A nanobody against a LysR family regulator from Periweissella cryptocerci

The binder, a nanobody, covered a helical surface where hydrophobic side chains lay among charged ones. That surface belonged to a LysR family transcriptional regulator from Periweissella cryptocerci, possibly one domain of the full protein. Every structure and outcome here came from computed models of the complex, not from measurement.

Target sequence: MKSKDICRGIYYFKEVNMDKTEHMQSFDIRLLYIFSTVAELKSVSRTAEILNLSQPTITKSIHQLEIFLNMSLFTRNKGMMLTAAGQRAYEHSQYVLKSFETFGQIRSKDI

Starting nanobody: DVQLVESGGGLVQPGGSLRLSCAASESIFSGNIMAWYRQGPGEQRELVAVILPDGKAYYADSVKGRFTISRDNAKNMVYLLMSNLRPEDTAVYYCNRLARPPWGQGTQVTVSS

The two are predicted to dock like this:
């Protein structure tokens, strides 16, 4: 789904591109953690219970990540199975999370 | 700086039992949700069991009733007691924080038919 196809053939390509900086600044690393947890537990309700979050919060977080990546991450069933794109996103999320943790452990004498 | 060490794997007959152990650094273990995962030959890694800091546990359907996860918060240890083992339980078993990298080397469990 492209934003340029939303209205009567009027393209908002320039306005979407003008939001690139705002788009990147709205990204929250917790979206990756929540997504990865749902992918592993295969259940929104179990993820909500284990992380002590509401189910709407989980669903919103997944939706926000899908918008960020412009892709569908899960099939629409109770089991929460990853799409092919979702599997790749899960694999990349693990690298990002690893790098983020490494960054948080920077020490001055570990150069 | 040792982060995670899994142990207790081995060769066991069907119907047998094994107890896996995971020694974690305090930074990995304290206050975190811990889990056991496994990866069988040619398979993707799958979640087996989860244990919260207060000791509440959750299990994959394939192991429910046969496996028990536990933790010792004073020793920063996580355990997986595996009972009534089946050939399908053959895998490398990994301990980690839930949904967090990195991965240790794991411990091999082999259930011979």
């Amino acid at each position: 789904m492209k934003s340029k196809d939303i209205c009567r053939g009027i393209y908002y390509f320039k306005e979407v591109n003008m939001d690139k900086t705002e788009h990147m600044q709205s990204f929250d690393i917790r979206l990756l953690y929540i997504f990865s947890t749902v992918a592993e537990l295969k259940s929104v309700s179990r993820t909500a219970e284990i992380l002590n979050l509401s189910q709407p919060t989980i669903t919103k977080s997944i939706h926000q990540l899908e918008i960020f990546l412009n892709m569908s991450l899960f099939t629409r069933n109770k089991g929460m199975m990853l799409t092919a794109a979702g599997q790749r996103a899960y694999e990349h999320s693990q690298y990002v999370l690893k790098s983020f943790e490494t960054f948080g452990q920077i020490r001055s004498k570990d150069i | 700086d040792v982060q995670l060490v899994e142990s207790g794997g081995g060769l066991v007959q069907p119907g047998g039992s094994l107890r896996l152990s995971c020694a974690a650094s305090e930074s990995i273990f304290s206050g975190n949700i811990m889990a056991w995962y496994r990866q069988g030959p040619g398979e993707q890694r799958e979640l087996v069991a989860v244990i919260l800091p207060d000791g509440k546990a959750y299990y994959a359907d394939s192991v429910k009733g046969r496996f028990t996860i536990s933790r010792d918060n004073a020793k920063n240890m996580v355990y997986l007691l595996m009972s009534n083992l089946r050939p399908e339980d053959t895998a490398v078993y990994y301990c980690n924080r839930l949904a967090r990298p990195p991965w240790g080397q794991g411990t091999q469990v082999t259930v011979s038919s």

Residues are numbered sequentially along each chain, not by an antibody scheme, and all mutations were in the binder. At the start, its CDR1 and CDR2 loops met target Glu49 and Ile50, and its framework met Glu40 and Leu41. CDR3 lay across target Tyr33, Ser36 and Thr37 and reached Leu97, Lys98 and Glu101. Each design was made from the running best and compared with it.

The modelled interface for Leu98Lys was far worse than that of the starting design. This CDR3 leucine had rested against target Thr37, and with lysine the binder could not be placed reliably. A charge was probably costly in a partly buried spot.

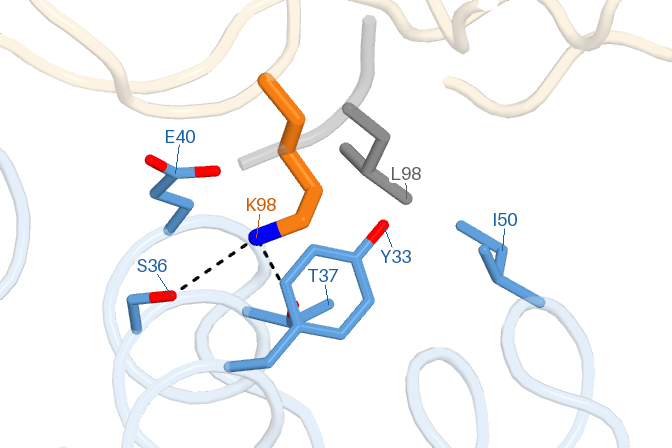
Leu98Lys near target Tyr33, Thr37 and Glu40, with the old side chain gray, the new one orange and target residues blue. Each close-up shows one of several predicted models, with close polar atoms joined by dashes; a bond that most other predictions lack is treated as absent in the text.

Predicted binding after Leu98Met was weaker, again without a trustworthy pose. Methionine kept the position hydrophobic, so the fit against target Thr37 may also have depended on shape.

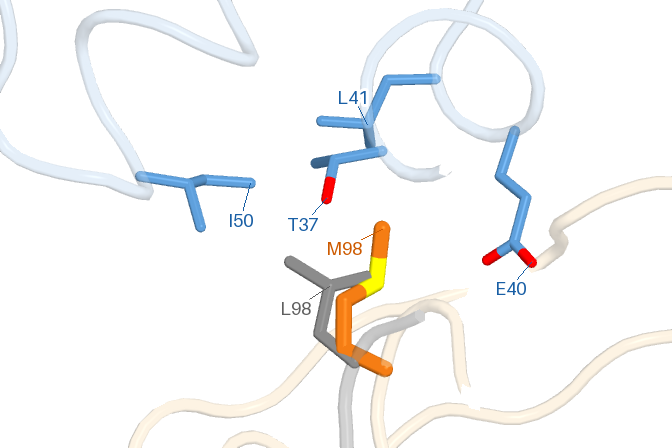
Leu98Met beside target Thr37, Glu40, Leu41 and Ile50.

With Ile33Leu/Leu52Phe, the binder was predicted to bind much less tightly. Its Ile33 in CDR1 had leaned on target Ile50, which Leu52 in CDR2 only grazed. The bulky ring may have crowded that spot, but the pose was uncertain and neither mutation was tested alone.

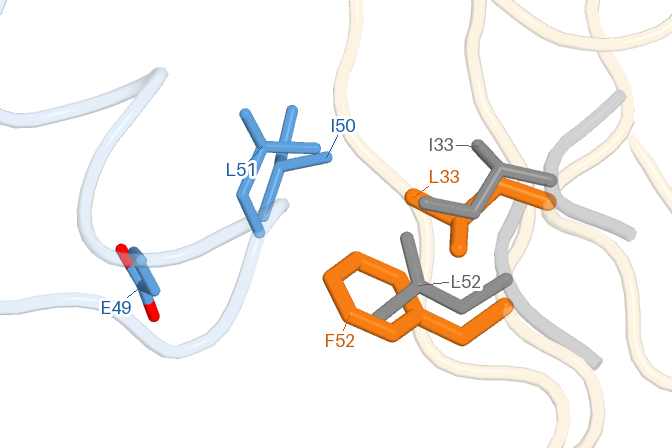
Ile33Leu/Leu52Phe with target Glu49, Ile50 and Leu51.

Predicted affinity for the Lys56Ile/Arg100Pro variant fell sharply, and no dependable pose emerged. Binder Lys56 in CDR2 had formed a salt bridge with target Glu49, while Arg100 in CDR3 had lain against target Tyr33. Both positive charges went and proline constrained the loop, any of which could have mattered.

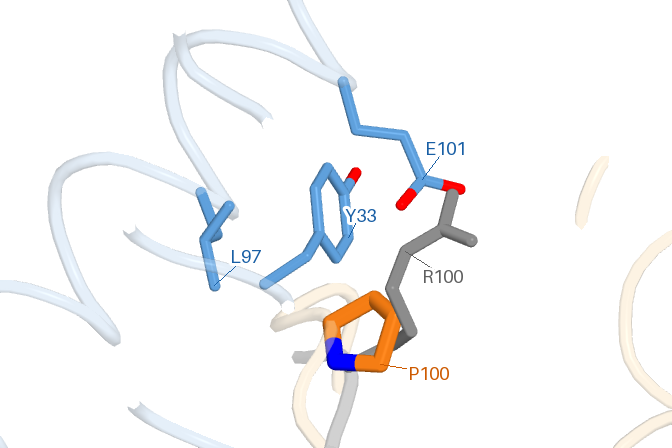
Arg100Pro among target Tyr33, Leu97 and Glu101.

The computed interface for Arg97Lys/Pro102His was about as good as that of the running best. In CDR3, lysine lost arginine's salt bridge to target Glu101. Histidine hydrogen-bonded to that glutamate, which proline had only brushed, and touched target Lys98. The gain may have offset the loss, though the pair was not kept.

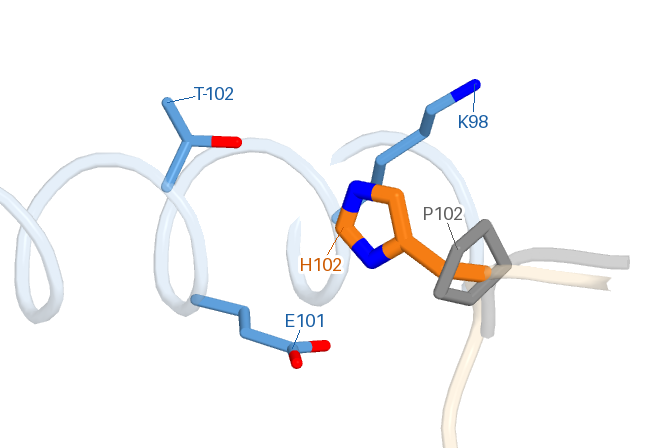
Pro102His beside target Lys98, Glu101 and Thr102.

Predicted binding after Leu52Ala was stronger, and this became the running best. Alanine sat against target Ile50, where leucine had hardly made contact, suggesting that a smaller side chain let CDR2 settle closer. The pose shifted, bringing binder Val50 onto target Leu41 and Lys56 into a hydrogen bond with the target Glu49 backbone, while binder Leu47 left Leu41.

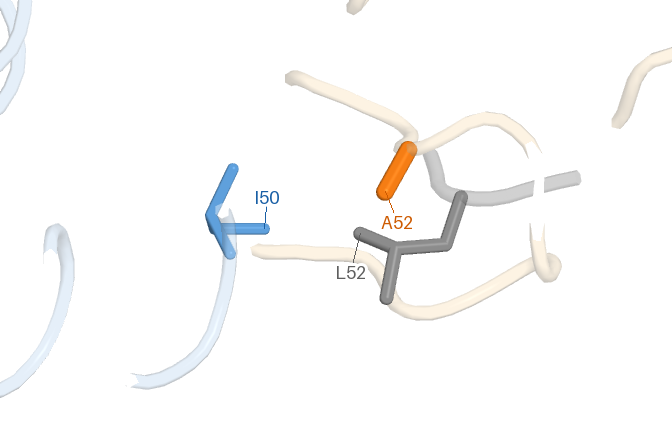
Leu52Ala next to target Ile50.

With Leu98Val/Ala99Asp, the binder was expected to bind far less tightly, and its placement was unreliable. Valine shortened the side chain that had met target Thr37. Aspartate put a negative charge where alanine had skimmed target Glu40, Tyr90 and Gln94, so repulsion from Glu40 was a plausible contributor.

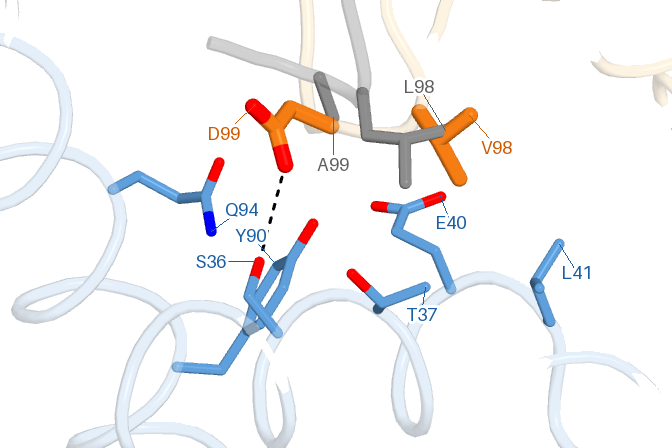
Leu98Val/Ala99Asp with target Thr37, Glu40, Tyr90 and Gln94.

Predicted affinity for the Ala52Ser variant stayed about the same. Serine met target Ile50 as alanine had, suggesting that small size mattered more than strict hydrophobicity. Alanine was retained.

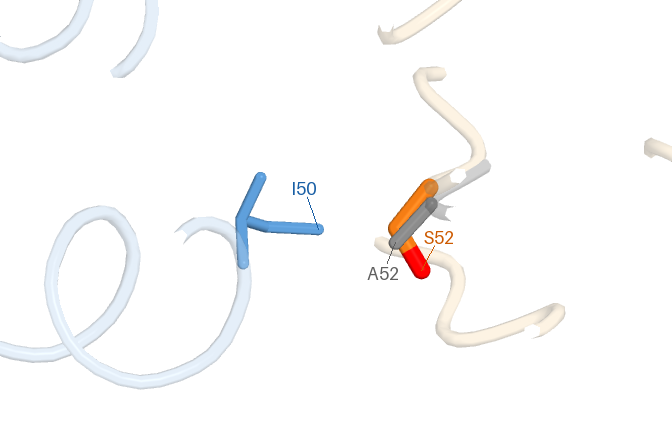
Ala52Ser next to target Ile50.

The modelled interface for Arg97Lys/Ala99Ser was roughly level with that of the running best. Here lysine preserved the salt bridge to target Glu101, and serine turned alanine's glancing contacts into hydrogen bonds with target Glu40 and Tyr90. New hydrogen bonds often only repay the cost of displacing water, which may have applied here. Neither mutation was kept.

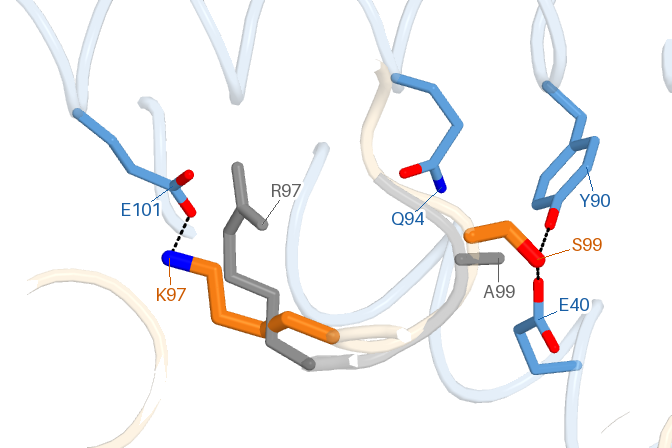
Arg97Lys/Ala99Ser with target Glu40, Tyr90, Gln94 and Glu101.

Predicted binding after Ala99Val/Pro102Gln was stronger, and both mutations were carried forward. Valine reached target Tyr33 and Ser36, while binder Leu98 moved from target Thr37 to Leu41. Glutamine, like proline, made no steady contact in this comparison. The added nonpolar contact may have helped, but so might freeing the loop from proline.

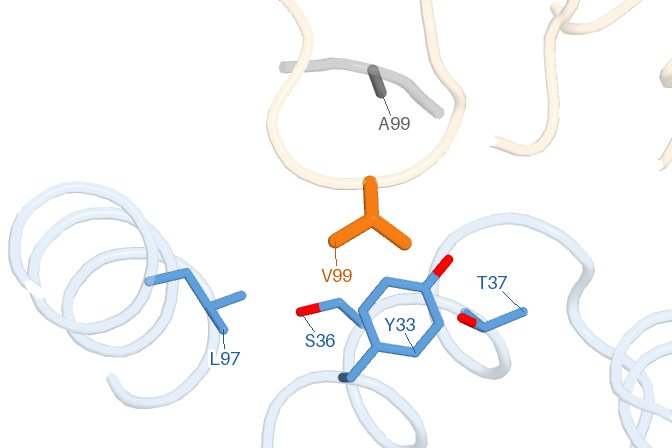
Ala99Val with target Tyr33, Ser36, Thr37 and Leu97, the old binder laid onto the new pose.

With Lys56Tyr/Arg97Asn, the binder was predicted to hold the target much less tightly and had no credible pose. Its Lys56 had hydrogen-bonded to target Asn52 and the Glu49 backbone, and its Arg97 had paired with target Glu101. Removing a positive charge near each glutamate may have loosened both ends of the interface.

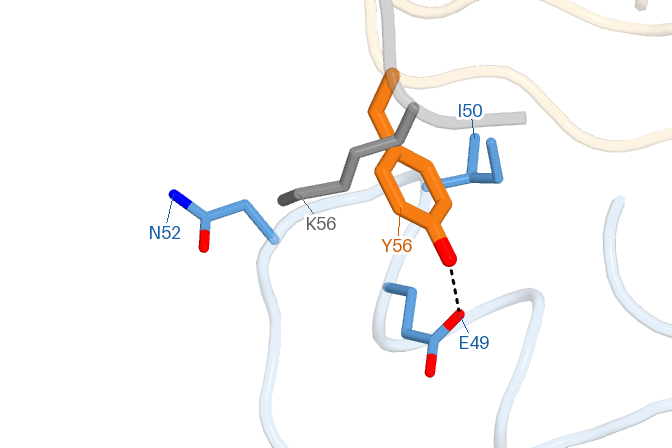
Lys56Tyr near target Glu49, Ile50 and Asn52.

Predicted affinity for the Lys56His variant went down. Histidine hydrogen-bonded to target Glu49 and touched Ile50, but lacked lysine's bonds to Asn52 and the Glu49 backbone. A short, mostly neutral ring seemed a poor substitute for a long, charged side chain.

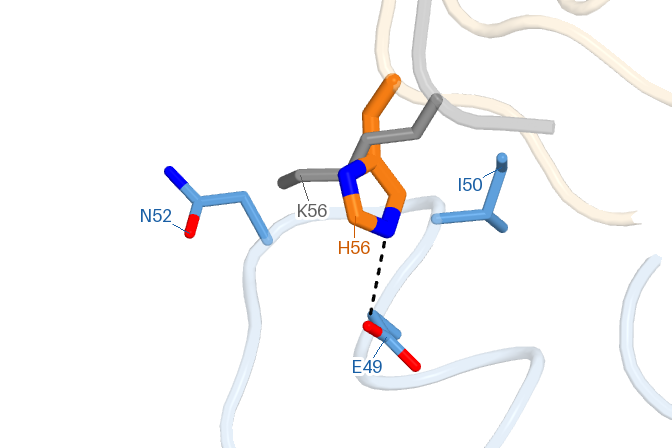
Lys56His near target Glu49, Ile50 and Asn52.

The computed interface for Ser27Thr/Arg97Asn was worse than that of the running best. In CDR1, serine had grazed target Glu101, whereas threonine rested on target Gln105. Asparagine gave up the salt bridge to Glu101 and found no stable partner. That loss was the likelier cause, although it was not isolated.

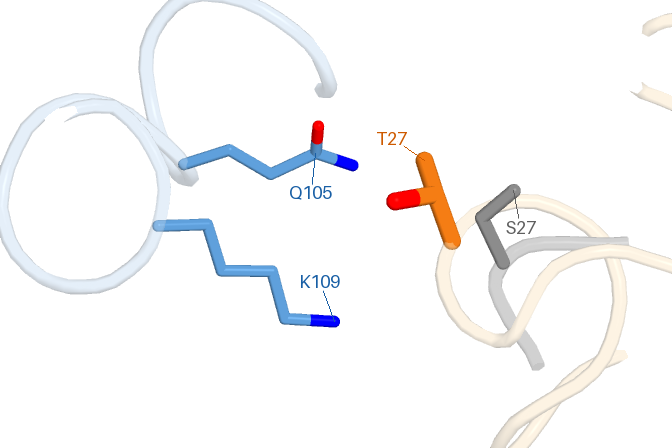
Ser27Thr near target Gln105 and Lys109.

Predicted binding after Lys56Asn/Tyr58Glu was weaker. Asparagine kept the bond to the target Glu49 backbone but missed Asn52. Binder Tyr58 in CDR2 had covered target Arg46, Glu49 and Ile50 and hydrogen-bonded to Glu49; glutamate lost all this and set two negative charges close together. A new salt bridge from binder Asp61 to target Arg46 apparently did not compensate.

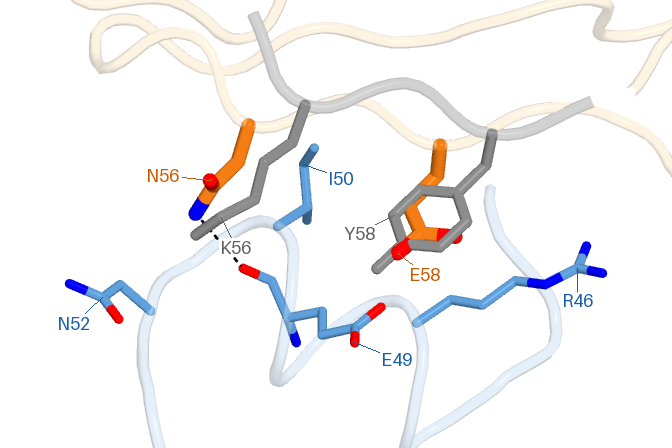
Lys56Asn/Tyr58Glu with target Arg46, Glu49, Ile50 and Asn52.

With Ser30Arg/Ile33Pro, the binder was predicted to bind more tightly, making this the running best. Proline kept isoleucine's contact with target Ile50, and binder position 30 had no steady partner before or after. Elsewhere, binder Tyr37 settled against target Glu40 and Pro101 against target Leu97 and Lys98, while binder Lys56 lost its hydrogen bonds. Proline may have stiffened CDR1, but the mutated residues' own contacts did not explain the gain.

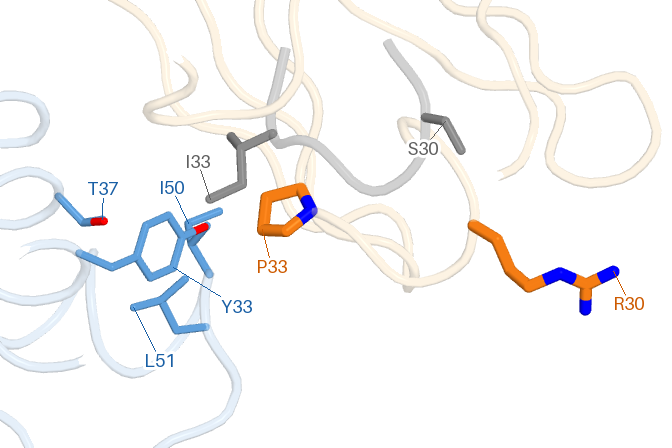
Ser30Arg/Ile33Pro with target Tyr33, Thr37, Ile50 and Leu51.

Predicted affinity for the Leu98Ile/Val99Ala variant went up, and both mutations were kept. Isoleucine fitted against target Thr37, which leucine by then only brushed. The restored alanine lost valine's contact with target Tyr33, stayed on Ser36 and Thr37, and hydrogen-bonded through its backbone to target Gln94. Binder Arg100 took up Tyr33, and Leu47 and Val50 regained target Leu41. Since valine had been part of an earlier gain, the preferred size at position 99 may have depended on its neighbors.

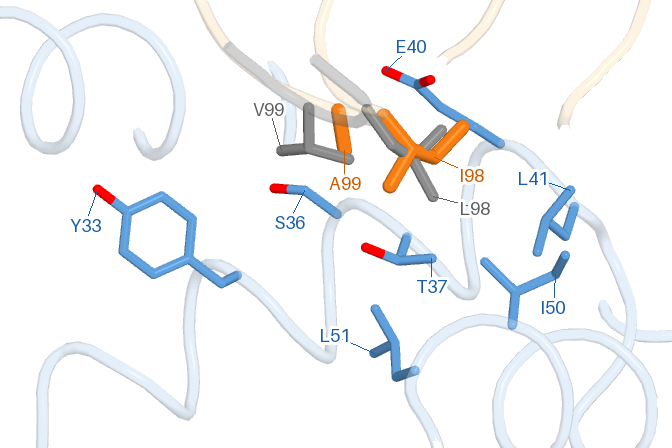
Leu98Ile/Val99Ala with target Tyr33, Ser36, Thr37 and Leu41.

The modelled interface for Val50Leu/Ile51Val was far worse than that of the running best. In CDR2, Val50 had bridged target Leu41 and Ile50, but leucine met only Ile50. Binder position 51 lost a marginal contact with Ile50. Binder Leu47, Ala52 and Ile98 also lost their hydrophobic contacts, as if the longer leucine had propped the surfaces apart, although it was not tested alone.

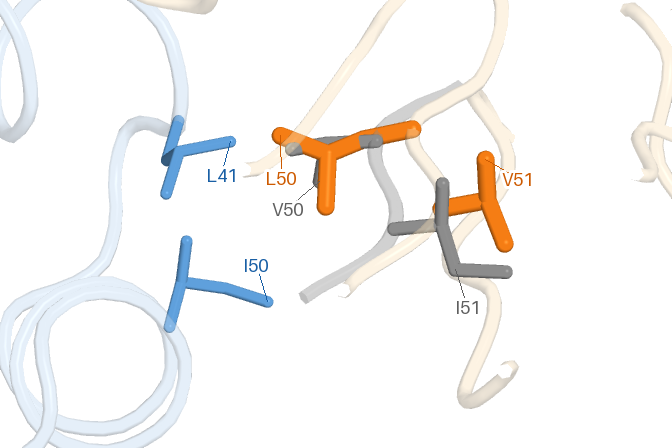
Val50Leu/Ile51Val beside target Leu41 and Ile50.

Predicted binding after Tyr58Thr was weaker. Threonine still touched target Arg46 and Ile50 but lost tyrosine's packing and hydrogen bond with Glu49, and binder Val50 slipped off target Leu41. The reach of the ring and its hydroxyl appeared to matter.

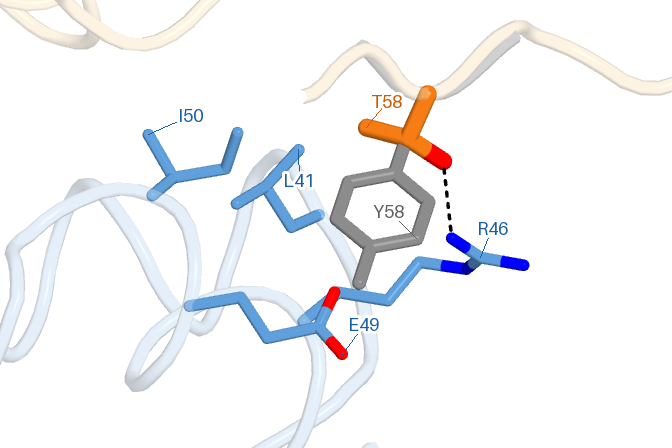
Tyr58Thr with target Leu41, Arg46, Glu49 and Ile50.

The overall best design carried Ser30Arg/Ile33Pro/Leu52Ala/Leu98Ile/Pro102Gln. Its predicted interface was confidently modelled and far better than the starting one.

Final nanobody: DVQLVESGGGLVQPGGSLRLSCAASESIFRGNPMAWYRQGPGEQRELVAVIAPDGKAYYADSVKGRFTISRDNAKNMVYLLMSNLRPEDTAVYYCNRIARPQWGQGTQVTVSS

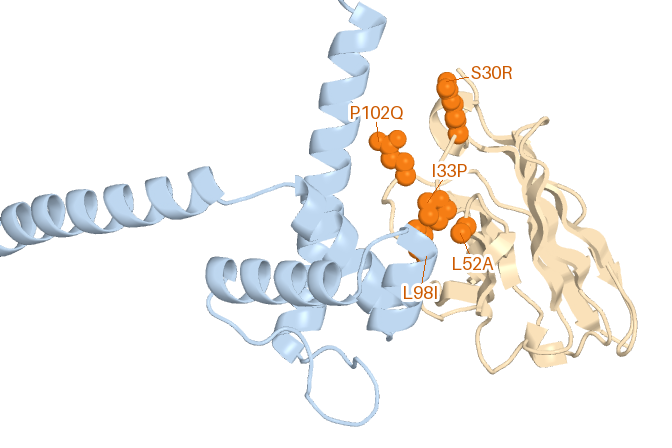
The final complex, with the target pale blue, the binder pale orange and side chains that differ from the start as orange spheres.

Against this target, the predictions favored a close, compact fit around Ile50 and Leu41, supplied by binder Pro33, Leu47, Val50 and a small residue at 52, either alanine or serine. Beside target Glu49 they favored tyrosine at binder position 58 and lysine at 56, although that lysine had no steady contact in the final model. Binder Tyr37 held target Glu40 throughout the comparison of start and finish.

In CDR3, the predictions favored isoleucine or leucine at 98 against target Thr37 and a small, uncharged residue at 99 by target Ser36. Facing target Glu101 they favored arginine at binder positions 97 and 100, with lysine tolerated at 97. Binder Pro101 covered target Gln94, Leu97 and Lys98, but was never varied. The predictions went against lysine or methionine at binder position 98, histidine at 56 and threonine at 58. On the weaker evidence of paired mutations, they also disfavored extra bulk at 50 or 52, asparagine at 97, proline at 100, and acidic side chains near target Glu40 or Glu49.